Biochemist: What surface does this minibinder cover, and how?

The target is a putative oligoketide cyclase/lipid transport protein from Candidatus Pelagibacteraceae, possibly one domain of it: MPIKKVVKKFNFPKNDLIKLVLDIDNYNEFLPWCKSSKILKIDEDSIKKIIHADLEIGYKLITDTYTSEVVFDKKKSEIIVKSLSGPIKKLSNIWSFKDINESSCEVNFFIEIELNNLLLNAMFSKFFDIGFEKILSSFEDRAKDKLA

The 94-residue starting binder is: NKKKSKKKRKERIKELKKILKDILVKYMKNLIKALRKEGEKDIEKVVKKALAEAIDILSDFVIEVMNYEEEDVKEVVKEVKKLIKKELKKELKQ

Backbone model:
């Protein structure tokens, strides 16, 4: 089961990147494997923001779907993603954000994922081994498009 | 930069071969495991068909999403098909 940890610097303020990561309704606009995405529910207080969202990921007719729980801890600047339901076997994804300066931040990214579709799972497992940075670069490109 | 373009192509071809082999081997092993659990009697036939379909999907993916050249992909696929046949025989003996 693949586990990936990546550390990457983004030339954007931490809070702007956090907003992009939480902008799940628009994932299908810029993440090439996200075929659809929809926020179902948002609960927010002064400490946390909790989002439930449905995602369909895949390539052509080879897809997997799941409902995720996304918890943003406002004090820690940490986003934790877990699967709630769907055929997906496992999802644990953690984003940790740390300011470098007023215009840049460091992102620590962890993911462990096991998809139900066997071919899709093999594809995603391999891309985490070779170049997960393509997923993070899609977020960086989105940031350049929306925040610049 | 011109000197590095031919070297980069050879490195991309080696990378592509490893990518396709690793994906297809992982897919094949998990598929065989699932078919054995279900009691499928004609595992080799089902897996061969599934691998052929997966190769077509992966070929399109590496061309469209990873921007590999179609001619390079066709060449690598011929080699990968031979490797996958050998690996399938190995896995079925287990």

Structural biologist: Its first two helices cover a largely hydrophobic helical patch, including the target's Leu118, Leu119, Met123 and Phe127, and the nearby strand residues Tyr59 and Ile62. All structures here are modeled, and every verdict on binding is computed rather than measured.

Biochemist: What happens with binder swaps Asn30 to Ala, Ala34 to Lys and Val65 to Glu?

Structural biologist: Predicted binding is stronger, making this mutant the current lead. On helix 2, Val65 rests against the target's Tyr59, whereas Glu65 forms a salt bridge and backbone hydrogen bond with its Lys134. On helix 1, Ala30 still meets target Leu118, which Lys34 only grazes. The charge pair plausibly helps, though no swap is isolated.

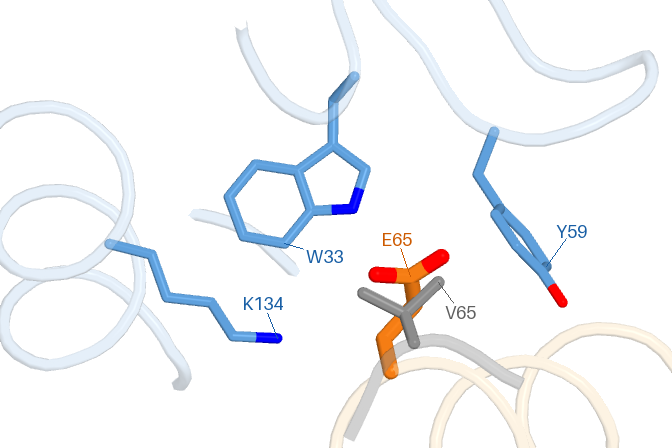
Val65 to Glu, with the old side chain gray, the new one orange, and target Trp33, Tyr59 and Lys134 blue. These views use one predicted model apiece and draw its polar contacts as dashes; the text goes by what most predictions agree on, which may be fewer bonds.

Biochemist: And Tyr27 to Phe, Glu64 to Gly and Glu65 to Val?

Structural biologist: That mutant comes out behind in the prediction. Phe27 keeps tyrosine's helix 1 contacts with target Leu118 and Leu119. Removing the glutamates, however, costs salt bridges to the target's Lys60 and Lys134 and a hydrogen bond to its Tyr59. Glycine may also loosen helix 2.

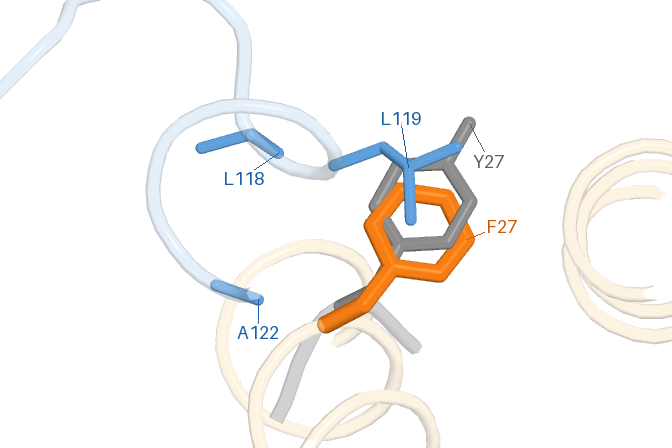
Tyr27 to Phe, beside target Leu118, Leu119 and Ala122.

Biochemist: What about Ile19 to Arg with Lys26 to Met?

Structural biologist: This helix 1 pair comes out ahead in the prediction and is carried into the current lead. Ile19 lies against target Lys126 and Phe127. Arginine's long stem touches the target's Phe127 and Ile130, and it adds a hydrogen bond to the Lys126 backbone and a salt bridge to Asp129. Met26, like lysine, covers target Ala122 and Ser125. Elsewhere, binder Glu65 gains a hydrogen bond to target Trp33, so the benefit may be distributed.

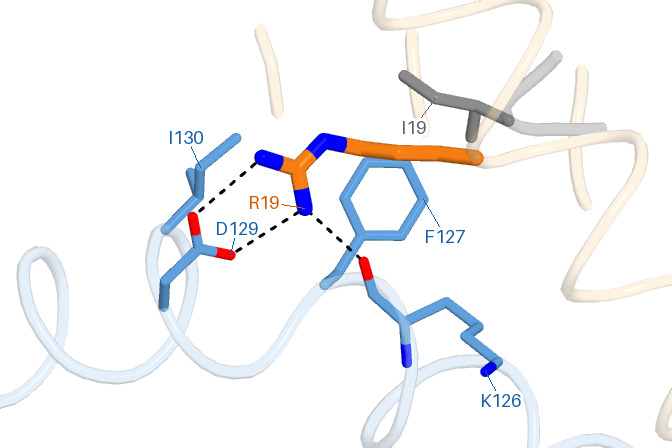
Ile19 to Arg, with target Lys126, Phe127, Asp129 and Ile130.

Biochemist: How do Leu31 to Phe and Glu64 to Trp fare?

Structural biologist: Predicted binding is about the same, so the current lead stays. Either residue at helix 1 position 31 touches target Leu118. Trp64 merely brushes the target's Tyr59, giving up glutamate's hydrogen bond there and its salt bridge to Lys60, which suggests those links are dispensable.

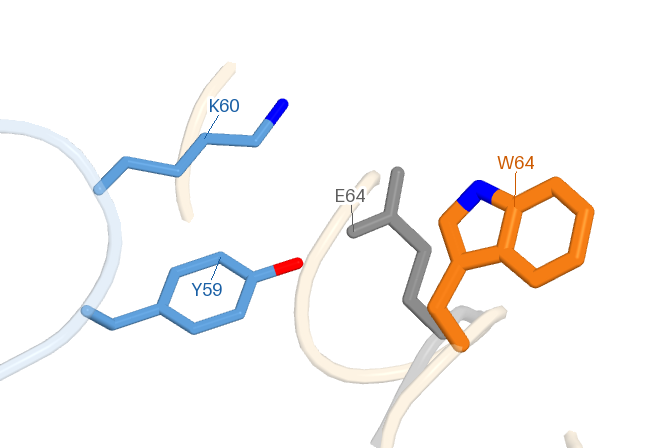
Glu64 to Trp, near target Tyr59 and Lys60.

Biochemist: And Arg19 to Trp, Glu64 to Phe and Glu65 to Trp?

Structural biologist: Predicted binding is far weaker. Salt bridges to target Asp129, Lys60 and Lys134 vanish, and the binder shifts. Trp19 now lies on the target's Ala122, Met123 and Lys126, and Trp65 on its Pro32, Tyr59 and Phe127, while Phe64 hardly engages. Aromatic bulk apparently cannot replace the polar network.

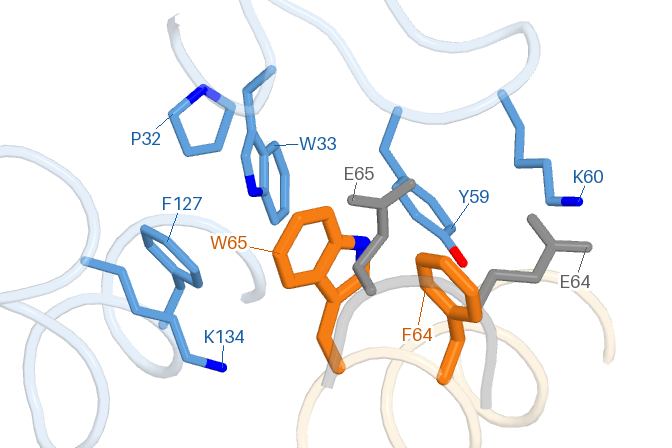
Glu65 to Trp and Glu64 to Phe, with target residues including Trp33, Tyr59, Lys60 and Lys134.

Biochemist: What about just Tyr27 to Phe and Glu65 to Val?

Structural biologist: The prediction puts it behind the current lead. Phe27 preserves the ring's contacts. Val65 retains packing with target Tyr59 and the backbone bond to Lys134, but cannot form the salt bridge or hydrogen-bond to Trp33. Losing the carboxylate is the likelier cause, although tyrosine's hydroxyl goes too.

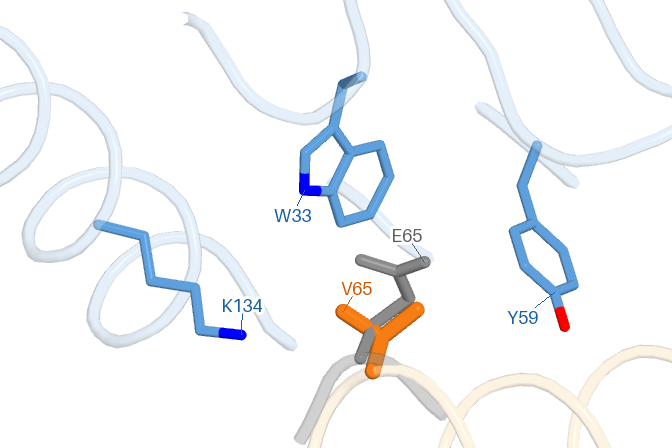
Glu65 to Val, beside target Trp33, Tyr59 and Lys134.

Biochemist: Leu20 to Met, Asp22 to Glu and Glu53 to Lys?

Structural biologist: The mutant is roughly level in the prediction. On helix 1, Met20 loses leucine's contact with target Phe127, seemingly at little cost, while Glu22 still leans on target Lys126. Position 53, on helix 2, has no lasting contact with either charge.

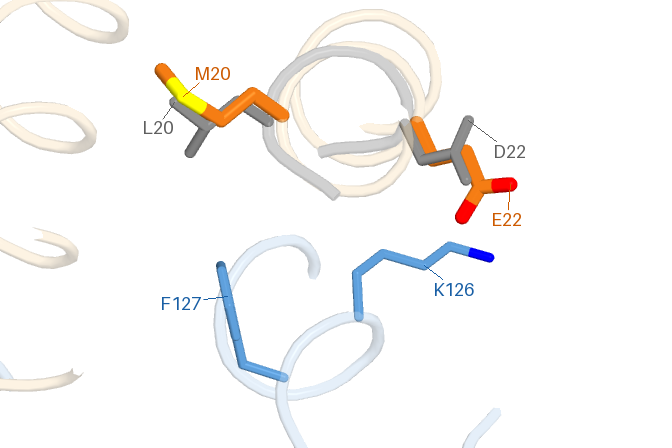
Asp22 to Glu and Leu20 to Met, near target Lys126 and Phe127.

Biochemist: What comes of Leu31 to Phe, Ile57 to Val and Asp60 to Asn?

Structural biologist: Predicted binding is essentially unchanged. Phe31 still meets target Leu118, and on helix 2 the smaller Val57 still reaches target Tyr59, Ile62 and Leu119. Neutral Asn60 keeps the backbone hydrogen bond to Tyr59 but drops the salt bridge to target Lys60, so that charge looks optional.

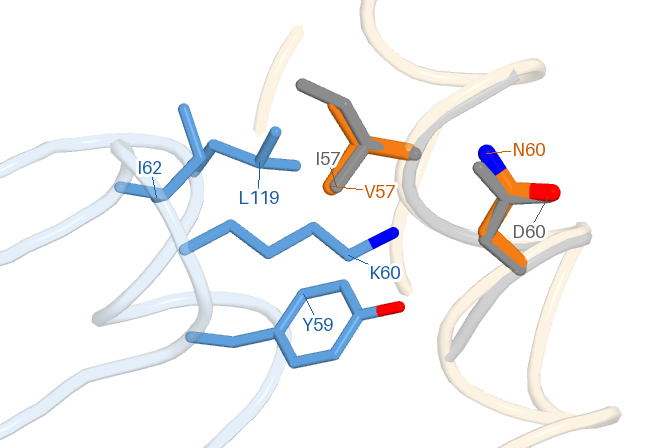
Ile57 to Val and Asp60 to Asn, with target Tyr59, Lys60, Ile62 and Leu119.

Biochemist: And Ile23 to Val with Ala30 to Leu?

Structural biologist: It comes out about even in the prediction. Val23, on helix 1, nestles against target Ala122, Met123, Lys126 and Phe127 as isoleucine does, and position 30 stays on target Leu118. Both aliphatic replacements seem to fit.

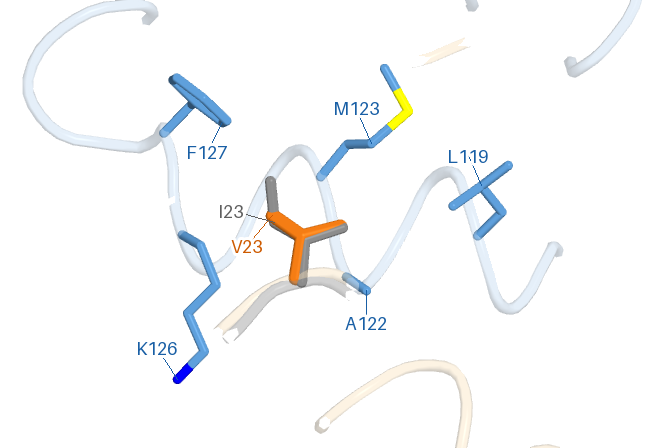
Ile23 to Val, among target Leu119, Ala122, Met123, Lys126 and Phe127.

Biochemist: How about Asp22 to Trp and Phe61 to Met?

Structural biologist: That mutant falls far behind in the prediction. Trp22 still touches target Lys126, and Met61 on helix 2 keeps phenylalanine's partners, target Trp33, Tyr59, Met123 and Phe127. But binder Glu65 and Met66 lose their packing against Trp33, and Ile57 leaves target Leu119. Perhaps the rigid ring organizes this patch, or Trp22 is too bulky.

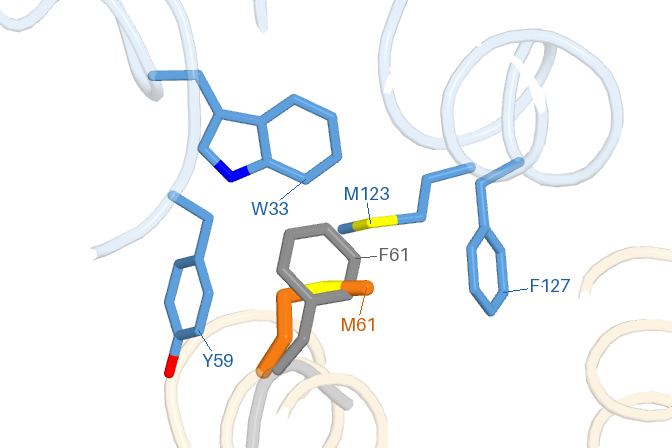
Phe61 to Met, among target Trp33, Tyr59, Met123 and Phe127.

Biochemist: Leu16 to Ala and Asp60 to Glu?

Structural biologist: Predicted binding holds about steady. Leu16 on helix 1 only skims target Phe127, so alanine presumably has little to lose. The longer Glu60 preserves both the backbone bond to target Tyr59 and the salt bridge to target Lys60.

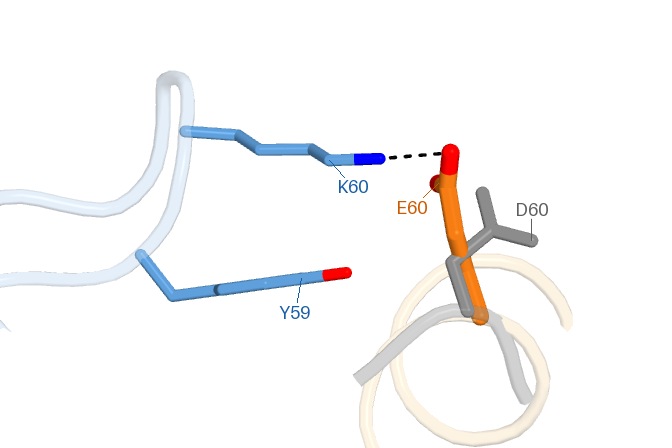
Asp60 to Glu, beside target Tyr59 and Lys60.

Biochemist: What happens with Arg19 to Glu and Met26 to Lys?

Structural biologist: Predicted binding is weaker. Glu19 touches the target's Lys126 and Phe127 but lacks arginine's hydrogen bond and its salt bridge to Asp129, which may now repel it. Lys26 keeps methionine's contacts, while binder Lys18 ends up near the like-charged Lys126. The charge reversal is a reasonable suspect, though not isolated.

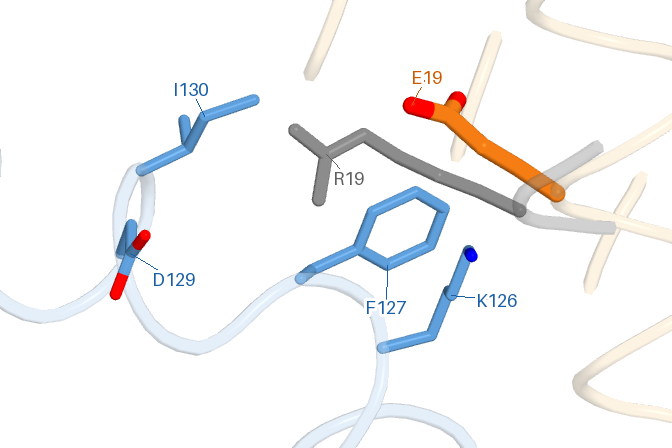
Arg19 to Glu, with target Lys126, Phe127, Asp129 and Ile130.

Biochemist: And Arg19 to Tyr, Ile23 to Tyr and Ala30 to Gly?

Structural biologist: The prediction leaves this mutant far behind. The binder cannot be placed reliably, so its new contacts are unknown. Tyrosine could crowd the site Ile23 fills, arginine's pairing with target Asp129 is no longer possible, and glycine might destabilize helix 1, but the cause is conjecture.

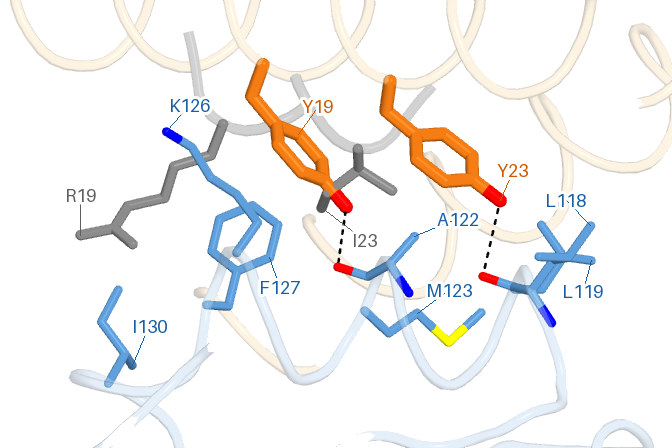
Ile23 to Tyr and Arg19 to Tyr, with target residues including Ala122, Met123, Lys126 and Phe127.

Biochemist: What about Leu31 to Gly and Ile57 to Val?

Structural biologist: There is little change in predicted binding. Gly31 scarcely reaches target Leu118, and Val57 keeps the target's Tyr59 while losing its Ile62 and Leu119. The contacts don't explain why this thinner packing is tolerated.

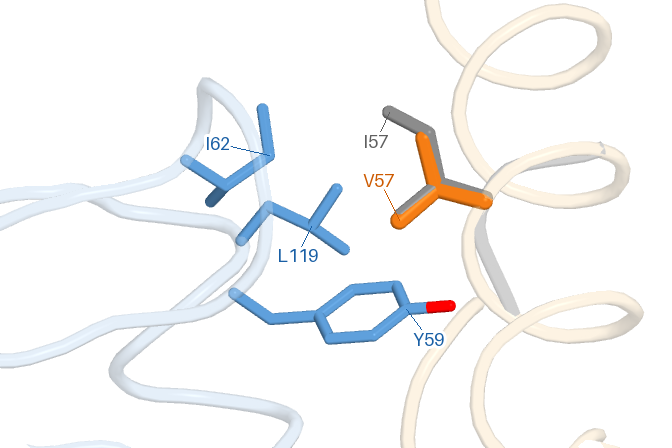
Ile57 to Val, near target Tyr59, Ile62 and Leu119.

Biochemist: Arg19 to Ile, Glu65 to Thr and Glu70 to Lys?

Structural biologist: Together they give weaker predicted binding. Ile19 retains only target Phe127, Thr65 just grazes target Tyr59, and position 70 on helix 3 has no stable contact either way. The lost polar links to target Asp129, Lys134 and Trp33 probably matter most.

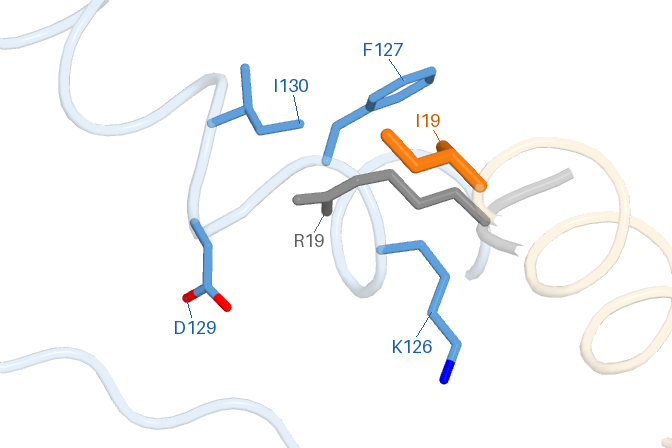
Arg19 to Ile, with target Lys126, Phe127, Asp129 and Ile130.

Biochemist: How do Asp22 to Tyr and Ala54 to Leu fare?

Structural biologist: Predicted binding is much weaker. Tyr22 stays against target Lys126, and Leu54 on helix 2 against target Leu119. Yet binder Met26 moves from the target's Ala122 and Ser125 to its Leu118, and Arg19 loses target Ile130. Added bulk at either position may disturb how helix 1 sits.

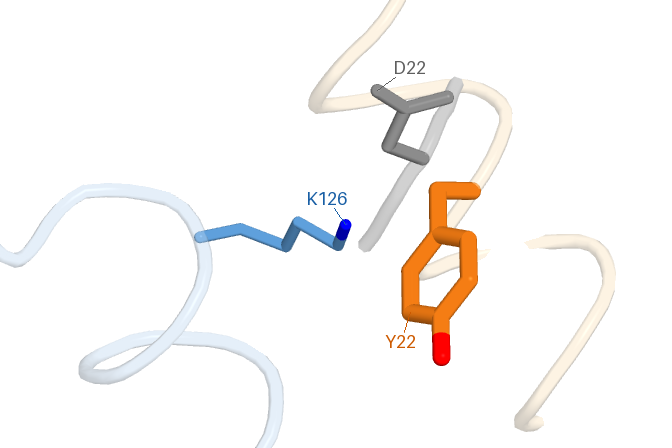
Asp22 to Tyr, beside target Lys126.

Biochemist: Which design is best overall?

Structural biologist: The current lead, far ahead of the start in the prediction. It carries Ile19 to Arg, Lys26 to Met, Asn30 to Ala, Ala34 to Lys and Val65 to Glu, and its interface is modeled with confidence.

Its sequence is: NKKKSKKKRKERIKELKKRLKDILVMYMKALIKKLRKEGEKDIEKVVKKALAEAIDILSDFVIEEMNYEEEDVKEVVKEVKKLIKKELKKELKQ

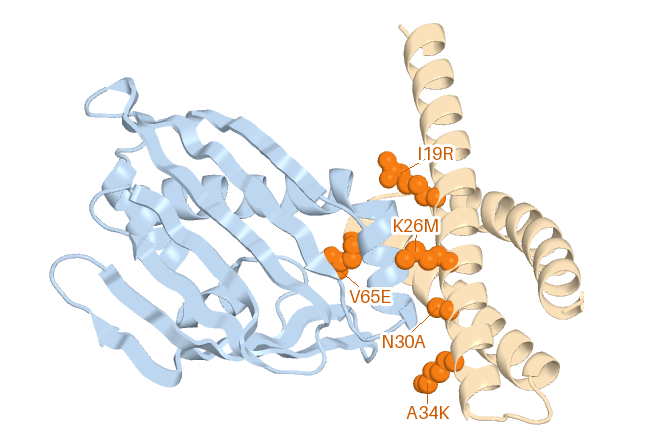
The final complex, with the target pale blue, the binder pale orange and side chains that differ from the start as orange spheres.

Biochemist: So what does this target want from a binder?

Structural biologist: The predictions favor a hydrophobic center with matched charges around it. On the binder, that means an aliphatic residue at 23 and phenylalanine at 61 over the target's Met123 and Phe127, arginine at 19 facing its Asp129, and glutamate at 65 reaching its Lys134 and Trp33. Binder positions 31, 57, 60 and 64 appear more forgiving. Because the swaps come in groups, these assignments are inferences. The predictions argue against removing the charges at 19 and 65, and against combinations that put large rings at 19, 22 or 23, or more bulk at 54.